# Side-chain choices for an antibody Fv against Bordetella GreAB

A proline sitting in a helix is the most distinctive residue of this site on the Bordetella transcription elongation factor GreAB. All structures and outcomes here are computed, and none has been checked by experiment.

Target sequence: MSASHTERIFSELDRVRIERLAARFPTPDGLPHAVLEGFDEGDFLMPSDIPSDVVTVNSRLLVRDQDGAEREITICYPSEADAPKGFISVLSPVGGHLLGHRVGATVSWVDASGTPATLHIEALLFQPEASGELAL

Starting Fv: VH: EVQLVQSGAEVKKPGESLKISCKGSGYNFISRSIGWVRQMPGKGLEWMGIIYIFDSRIRYSPSFQGQVTISADKSITTAYLQWSSLKASDTAMYYCARVSIGLEALSVDLWGQGTLVTVSS VL: DIVMTQTPLSSPVTLGQPASISCRSSQSLFNEYGSNRLSWLQQRPGQPPRLLIYEASVRDSGVPDRFSGSGAGTDFTLKISRVEAEDVGVYYCMQLYELPYTFGGGTKVEIK

The two are predicted to dock like this:
């Protein structure tokens, strides 16, 4: 298990959709989409093969920030994004750095505004692949 | 207590230099950014510029580029605004403010008490 | 630079009555990340600005629920449902969509 243990696992279905959307929606500041950079670091599996603890698009999760504040968020496609309600675009820095990680992972990055950020994935409350609801 | 505490009021003559300070406490100073805001007497608010403490990048508003210098000292959690040569038109209240981003939600959630700078002959 | 146009300039109100402040931006403040980059600030007489509302509609911690924000894109409204004496001051909208950040001209709320 150790030699094949990757930090990130992605759905092939999510990959295709994300690449199409990223081509249509450049970042506001012209920097590369974080999620696309993440694709270089992980494996792509068919939805039925995705482990149930992996963050995928339309997953709902509980995260904890560096200050200990817990929040429920849903990673979503851009048309459903509403940051104050916890619907975080997969094309955003937050969504792009979380996608493909497992429950228990801690992710850290410096976002495009220069602000250091850290999130811990406490729980995965809903995963489309595990529930069979891939069209949500 | 989470706060920004600014240096005290200044009375200066034209041509003098000045450096005012903004000390952050009660939070992780390097994980946030500090903006500077001018309020001329009886007027509204004007954004002067911002420093990203983590890597010391600075972005000035165009009208303030070359007019002031923004800096910070991470070791004492302090940001600075300075003039090499003050003008009477620099008479104003100056605020520092913390800019925070949380889960893509951006806010200016903490303000210093202000530093009144008076420049007169 | 994004221009923020705020109306009215002055809003004298009877104590206990509502107040409504309008803010219009020269371009949309909604980004692809689902963020409405508009804040409302309160500046009481002789005091620094204070955050009231961010993301157009989210009250900051400790802000009374008589303050509410609404709107999206280019048109935003701050409402005070029942004005109290402590609400006297100048209110500013502020865009955080792109640098330089810019403010509306301010609305003075006062008791008549």
């Amino acid at each position: 298990m150790s030699a094949s243990h990757t930090e990130r696992i992605f759905s092939e279905l999510d990959r295709v959709r994300i690449e199409r959307l990223a081509a249509r929606f450049p970042t506001p500041d012209g920097l590369p989409h974080a999620v696309l950079e993440g694709f270089d670091e992980g494996d792509f599996l068919m939805p039925s093969d995705i482990p149930s603890d992996v963050v995928t698009v339309n997953s709902r999760l509980l995260v904890r920030d560096q200050d200990g504040a817990e929040r429920e968020i849903t990673i979503c496609y851009p048309s459903e994004a509403d940051a104050p309600k916890g619907f975080i675009s997969v094309l955003s820095p937050v969504g792009g750095h979380l996608l493909g990680h497992r429950v228990g992972a801690t992710v850290s990055w410096v976002d495009a505004s220069g602000t250091p950020a850290t999130l811990h994935i406490e729980a995965l409350l809903f995963q489309p692949e595990a529930s069979g609801e891939l069209a949500l | 207590e989470v706060q920004l505490v600014q240096s005290g009021a200044e009375v200066k003559k034209p041509g003098e230099s000045l450096k005012i300070s903004c000390k952050g406490s009660g939070y992780n100073f390097i994980s946030r950014s500090i903006g500077w805001v001018r309020q001329m007497p009886g007027k509204g608010l004007e954004w002067m510029g911002i420093i990203y403490i983590f890597d010391s990048r600075i972005r000035y508003s165009p009208s303030f580029q070359g007019q002031v210098t923004i800096s910070a000292d991470k070791s004492i959690t302090t940001a600075y605004l300075q003039w090499s040569s003050l003008k009477a038109s620099d008479t104003a209240m100056y605020y520092c403010a913390r800019v925070s981003i949380g889960l893509e939600a951006l806010s200016v959630d903490l303000w210093g008490q202000g530093t009144l700078v008076t420049v007169s002959s | 630079d994004i221009v923020m146009t705020q109306t009215p300039l002055s809003s004298p109100v009877t104590l206990g009555q509502p107040a409504s402040i309008s803010c219009r931006s020269s371009q949309s403040l909604f980004n692809e990340y689902g963020s409405n980059r508009l804040s409302w600030l309160q500046q009481r007489p002789g005091q620094p600005p204070r955050l009231l509302i961010y993301e157009a509609s989210v009250r900051d911690s400790g802000v009374p629920d008589r303050f509410s924000g609404s709107g999206a894109g280019t048109d935003f409204t701050l409402k005070i449902s029942r004005v109290e004496a402590e609400d006297v001051g100048v209110y500013y909208c502020m865009q955080l969509y792109e640098l330089p950040y810019t403010f509306g001209g301010g609305t003075k709320v006062e008791i008549k």

Numbering runs sequentially along each chain, without an antibody numbering scheme. That proline is target P84, and light-chain CDR-L2 initially rests against it. CDR-L1 meets target P28, A83 and L91 to P93, while the heavy chain reaches target D67, R71, S92, V94, S113, P116 and L119. Each mutant is made from, and compared with, the best design so far, called the working design.

## 1. Light-chain E32Q

In CDR-L1, E32 lies against target P28. Once E32Q is introduced, the predicted interaction strengthens. The glutamine keeps that contact and adds a hydrogen bond to the backbone of target P26. Its amide can donate to a carbonyl, which a carboxylate cannot, and this probably explains the gain. E32Q joins the working design.

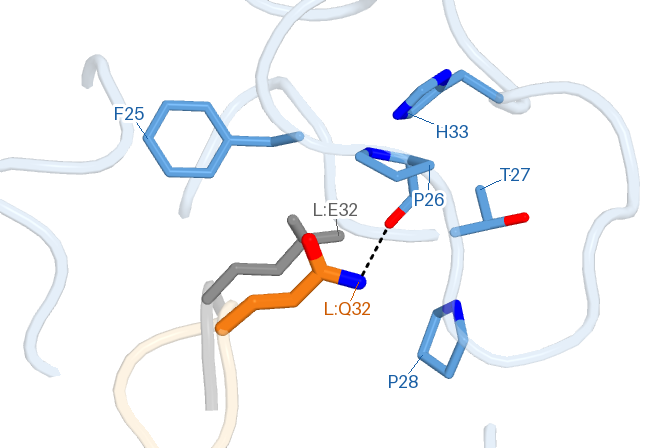
Light-chain E32Q near target F25, P26, T27, P28 and H33, with the old side chain gray, the new one orange and target residues blue. Dashes in these pictures mark polar contacts in a single prediction; the discussion ignores those that don't recur across predictions.

## 2. Light-chain S35E

S35, also in CDR-L1, only grazes target A83. As for S35E, the Fv ends up binding far worse in the prediction. No reliable pose emerges, so the cause is uncertain, though a longer, acidic side chain may sit badly near target D82. Serine stays.

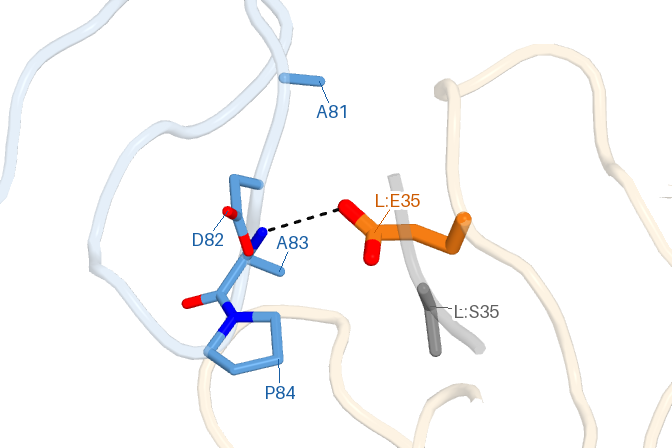
Light-chain S35E with target A81, D82, A83 and P84.

## 3. Heavy-chain R32H

R32 in CDR-H1 forms a salt bridge with target D67. The R32H substitution is about neutral for predicted affinity. Histidine hydrogen-bonds to the same aspartate, suggesting that a polar partner can stand in for the full charge pair. The working design keeps arginine.

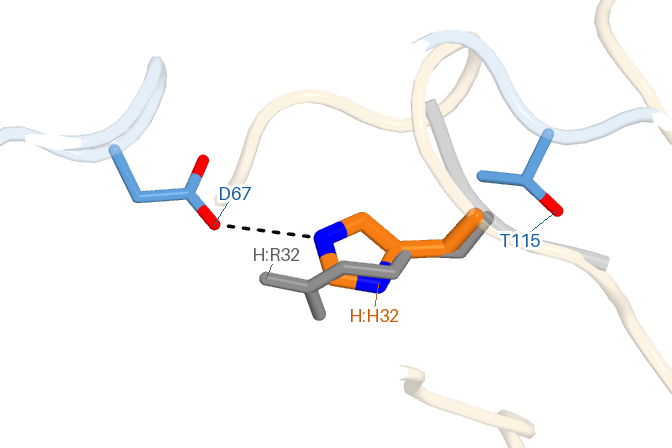
Heavy-chain R32H with target D67 and T115.

## 4. Light-chain Y33S

Y33 in CDR-L1 rests against target L91, S92 and P93. If Y33S is tested, it is expected to come out far behind the working design. The mutant cannot be placed on the target with confidence. Serine keeps a hydroxyl but presumably cannot cover the surface that the ring does, and the mutation is dropped.

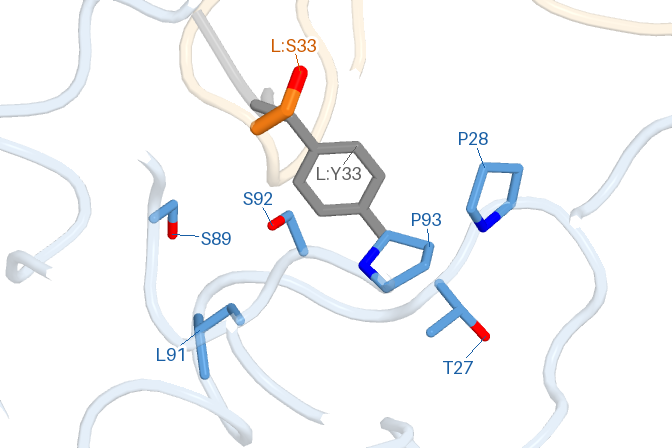
Light-chain Y33S with target P28, S89, L91, S92 and P93.

## 5. Light-chain G34F

G34 in CDR-L1 shares a backbone-to-backbone hydrogen bond with target A83. With G34F, the prediction is a far poorer binder than the working design, with no dependable pose to inspect. A plausible reason is that the two backbones approach too closely to admit a ring. Glycine stays.

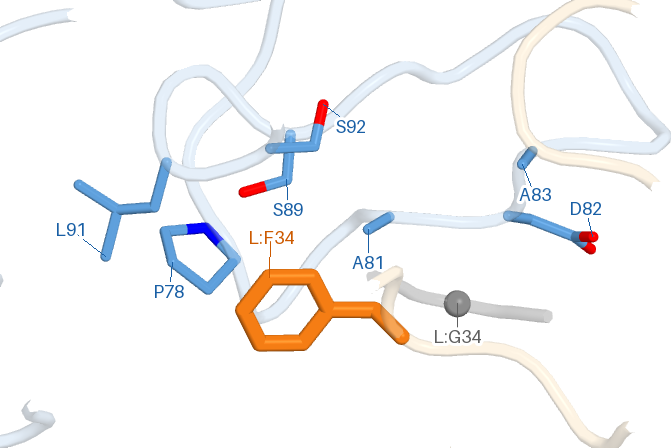
Light-chain G34F with target A81, D82, A83, S89 and L91.

## 6. Light-chain Y33W

This mutation puts tryptophan where tyrosine meets target L91, S92 and P93. Applied to this Fv, Y33W is predicted to be highly detrimental to binding. The bound arrangement is uncertain, but an aromatic ring alone appears insufficient, perhaps because the larger indole does not fit tyrosine's space. It is not carried forward.

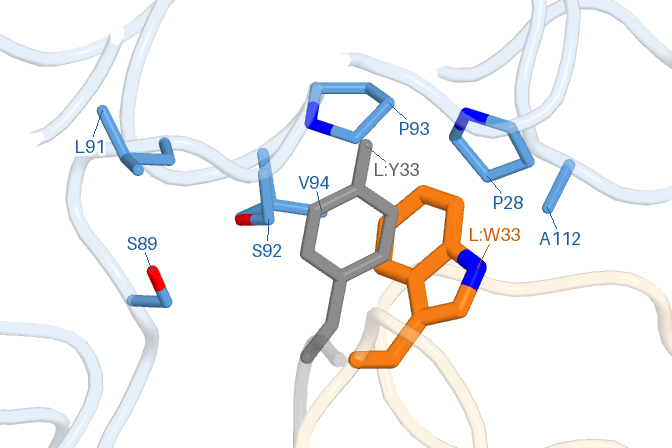
Light-chain Y33W laid onto the earlier design's pose, with target P28, L91, S92, P93 and V94.

## 7. Light-chain E55S

E55 in CDR-L2 leans on target P84. Once E55S is introduced, the modelled interaction weakens. Serine hardly reaches the proline, so glutamate's contribution here probably comes from its length, with its methylene groups meeting the ring. Glutamate is retained.

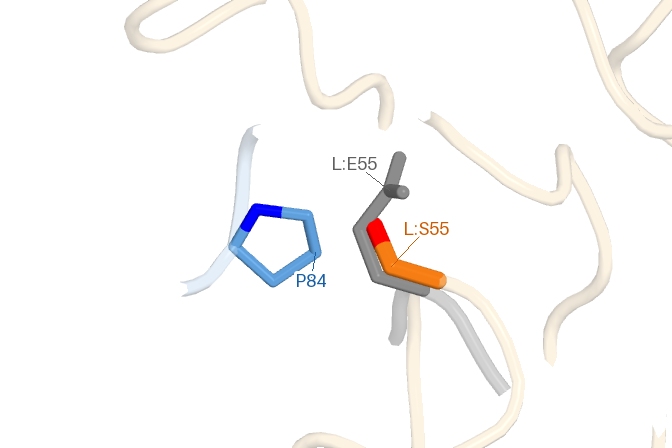
Light-chain E55S with target P84.

## 8. Heavy-chain Y52H

Y52 in CDR-H2 sits against target S113. As for Y52H, the Fv ends up with poorer predicted binding. Histidine still contacts S113 and even hydrogen-bonds to its backbone, so the contacts do not explain the loss. An extra hydrogen bond does not guarantee a better interface, and tyrosine stays.

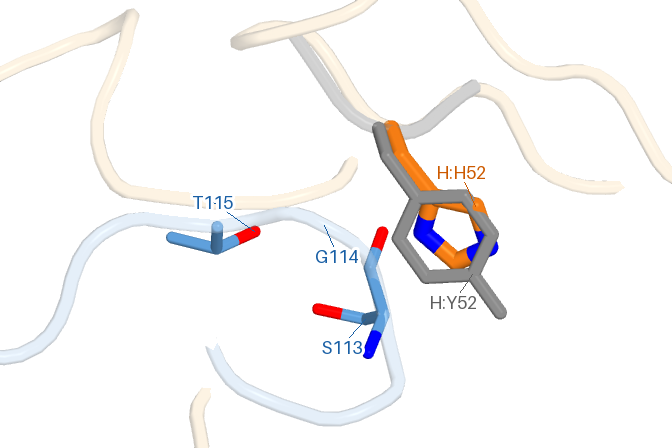
Heavy-chain Y52H with target S113, G114 and T115.

## 9. Heavy-chain D55A

D55 in CDR-H2 has no consistent contact with the target. The D55A substitution enhances predicted affinity. Alanine settles against target G114, and heavy-chain R57 gains a hydrogen bond to the backbone of target A112. Removing a carboxylate, which is costly to strip of water, may let the loops draw closer or free the arginine. D55A joins E32Q in the working design.

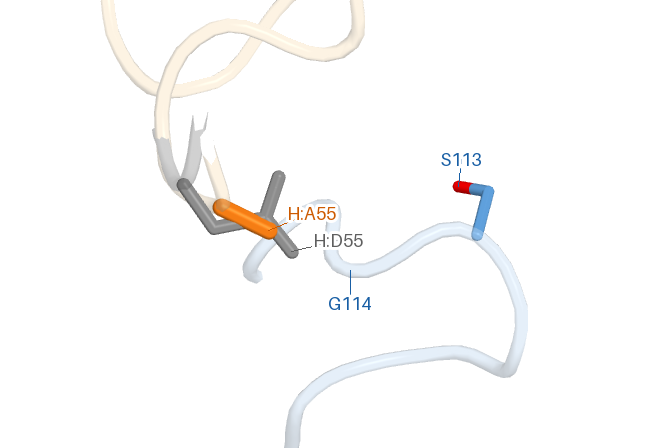
Heavy-chain D55A with target S113 and G114.

## 10. Light-chain Y33D

Here aspartate replaces the tyrosine covering target L91, S92 and P93. If Y33D is tested, the prediction puts it far behind the working design. No trustworthy pose is found. A short, charged side chain is presumably a poor substitute for a ring against leucine and proline, and tyrosine remains.

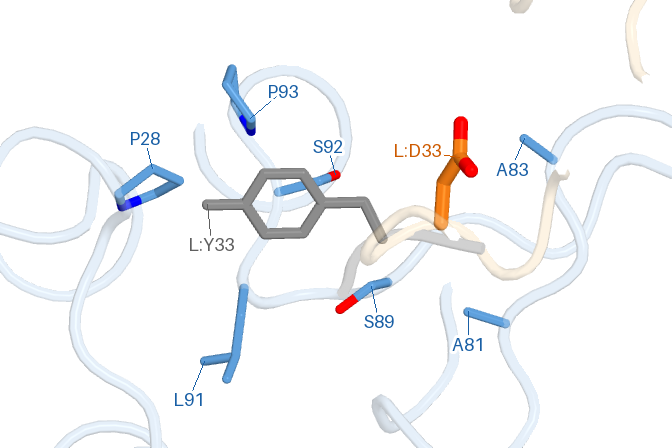
Light-chain Y33D laid onto the earlier design's pose, with target P28, S89, L91, S92 and P93.

## 11. Light-chain G34I

Isoleucine replaces the glycine whose backbone pairs with target A83. G34I in the Fv: a much poorer predicted binder than the working design. Its placement is unresolved, but a side chain that branches next to the backbone could crowd the target or restrict the loop's shape. The mutation is dropped.

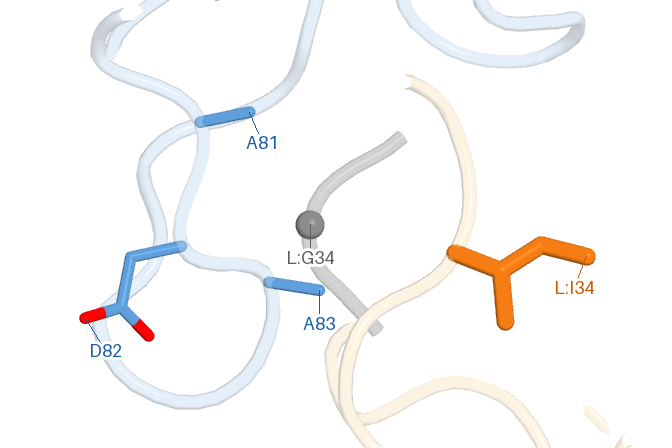
Light-chain G34I laid onto the earlier design's pose, with target A81, D82 and A83.

## 12. Heavy-chain A105L

A105 in CDR-H3 makes only glancing contact with target A83. Applied to this Fv, A105L is predicted to be highly beneficial for binding. Leucine presses against both A83 and P84 of the target, and heavy-chain L103 gains contact with target V63.

Two contacts are lost: the hydrogen bond from heavy-chain E104 to target S92, and the packing of light-chain E55 against target P84. The added nonpolar contact apparently outweighs both. A105L enters the working design.

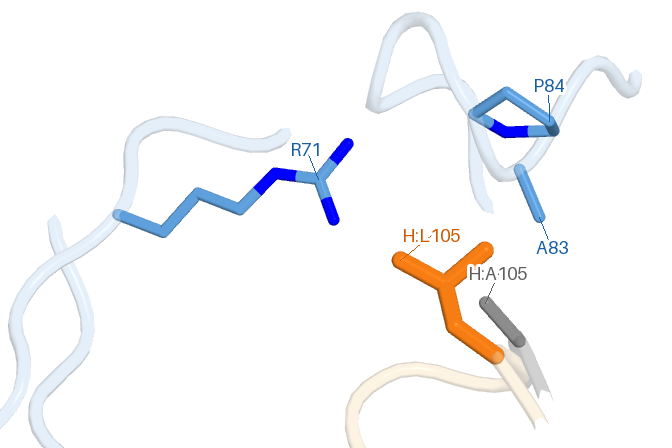
Heavy-chain A105L with target R71, A83 and P84.

## 13. Light-chain S57T

S57 in CDR-L2 just brushes target P84. Once S57T is introduced, the predicted interaction is essentially unaltered. Threonine's contact is equally marginal, so its extra methyl probably buries little surface. The working design keeps serine.

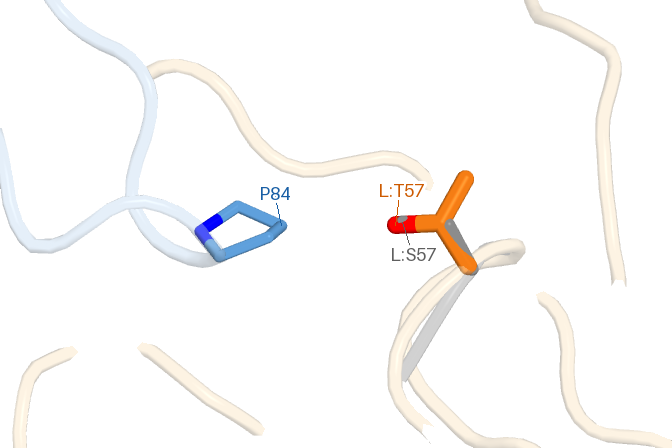
Light-chain S57T with target P84.

## 14. Light-chain S35Q

Glutamine replaces the CDR-L1 serine that skims target A83. As for S35Q, the Fv ends up binding worse in the model. Glutamine still scarcely meets A83, while heavy-chain E104 gains contact with target I88 and recovers its hydrogen bond to target S92. These gains do not explain the decline. Since glutamate also fares poorly, the position may prefer a short side chain. Serine stays.

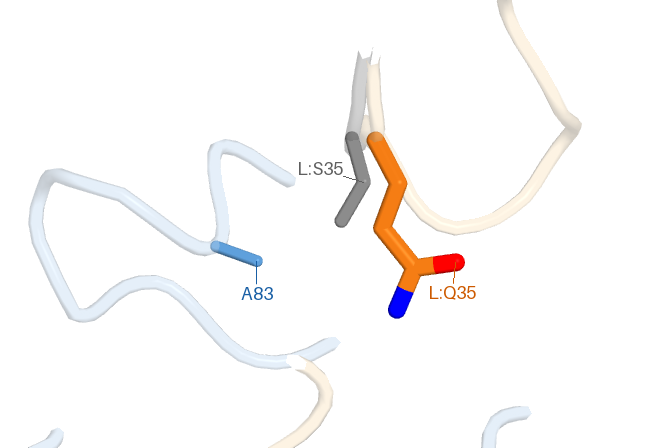
Light-chain S35Q with target A83.

## 15. Light-chain G34M

Methionine replaces the glycine hydrogen-bonded to the backbone of target A83. The G34M substitution sharply reduces predicted affinity. Methionine touches target A81 and heavy-chain E104 regains its bond to target S92, but the A83 backbone bond disappears, as does the bond from light-chain Q32 to target P26. Even a flexible side chain of this size seems to displace CDR-L1, which fits the phenylalanine and isoleucine results. Glycine is kept.

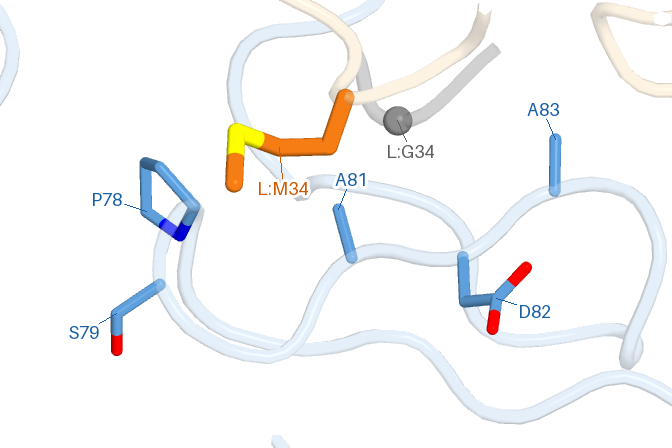
Light-chain G34M with target P78, S79, A81, D82 and A83.

## The best design and what the target wants

The best design overall is mutant 12, carrying light-chain E32Q and heavy-chain D55A and A105L. It is predicted to bind far better than the start, and its interface is modelled with confidence.

Final Fv: VH: EVQLVQSGAEVKKPGESLKISCKGSGYNFISRSIGWVRQMPGKGLEWMGIIYIFASRIRYSPSFQGQVTISADKSITTAYLQWSSLKASDTAMYYCARVSIGLELLSVDLWGQGTLVTVSS VL: DIVMTQTPLSSPVTLGQPASISCRSSQSLFNQYGSNRLSWLQQRPGQPPRLLIYEASVRDSGVPDRFSGSGAGTDFTLKISRVEAEDVGVYYCMQLYELPYTFGGGTKVEIK

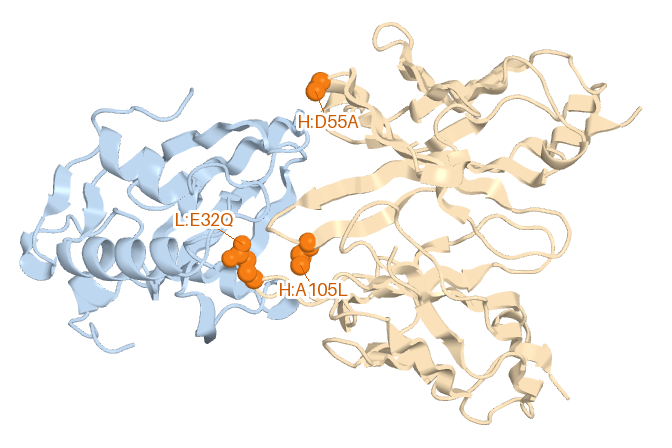
The whole final complex, with the target pale blue, the Fv pale orange and side chains that differ from the start as orange spheres.

On the light chain, the predictions favor a closely fitted CDR-L1: glutamine at 32 to bond with the backbone of target P26, tyrosine at 33 against target L91 to P93, glycine at 34 to pair with target A83, and a small serine at 35. Light-chain V58 contacts target P84. Light-chain E55 is preferred to serine, although that comparison precedes heavy-chain A105L and the loss of E55's proline contact.

On the heavy chain, they favor leucine at 105 over target A83 and P84, and a small, uncharged alanine at 55 beside target G114. Position 32 accepts arginine or histidine opposite target D67, while tyrosine is preferred to histidine at 52. Other heavy-chain contacts are modelled but never varied: F54 with target P116, R57 with the target A112 and S113 backbone, L103 with target V63, R71, I73 and L119, and E104 with target S92 and V94.

Above all, the predictions argue against replacing light-chain Y33, putting a bulky residue at light-chain 34, or lengthening light-chain 35, particularly with an acidic side chain.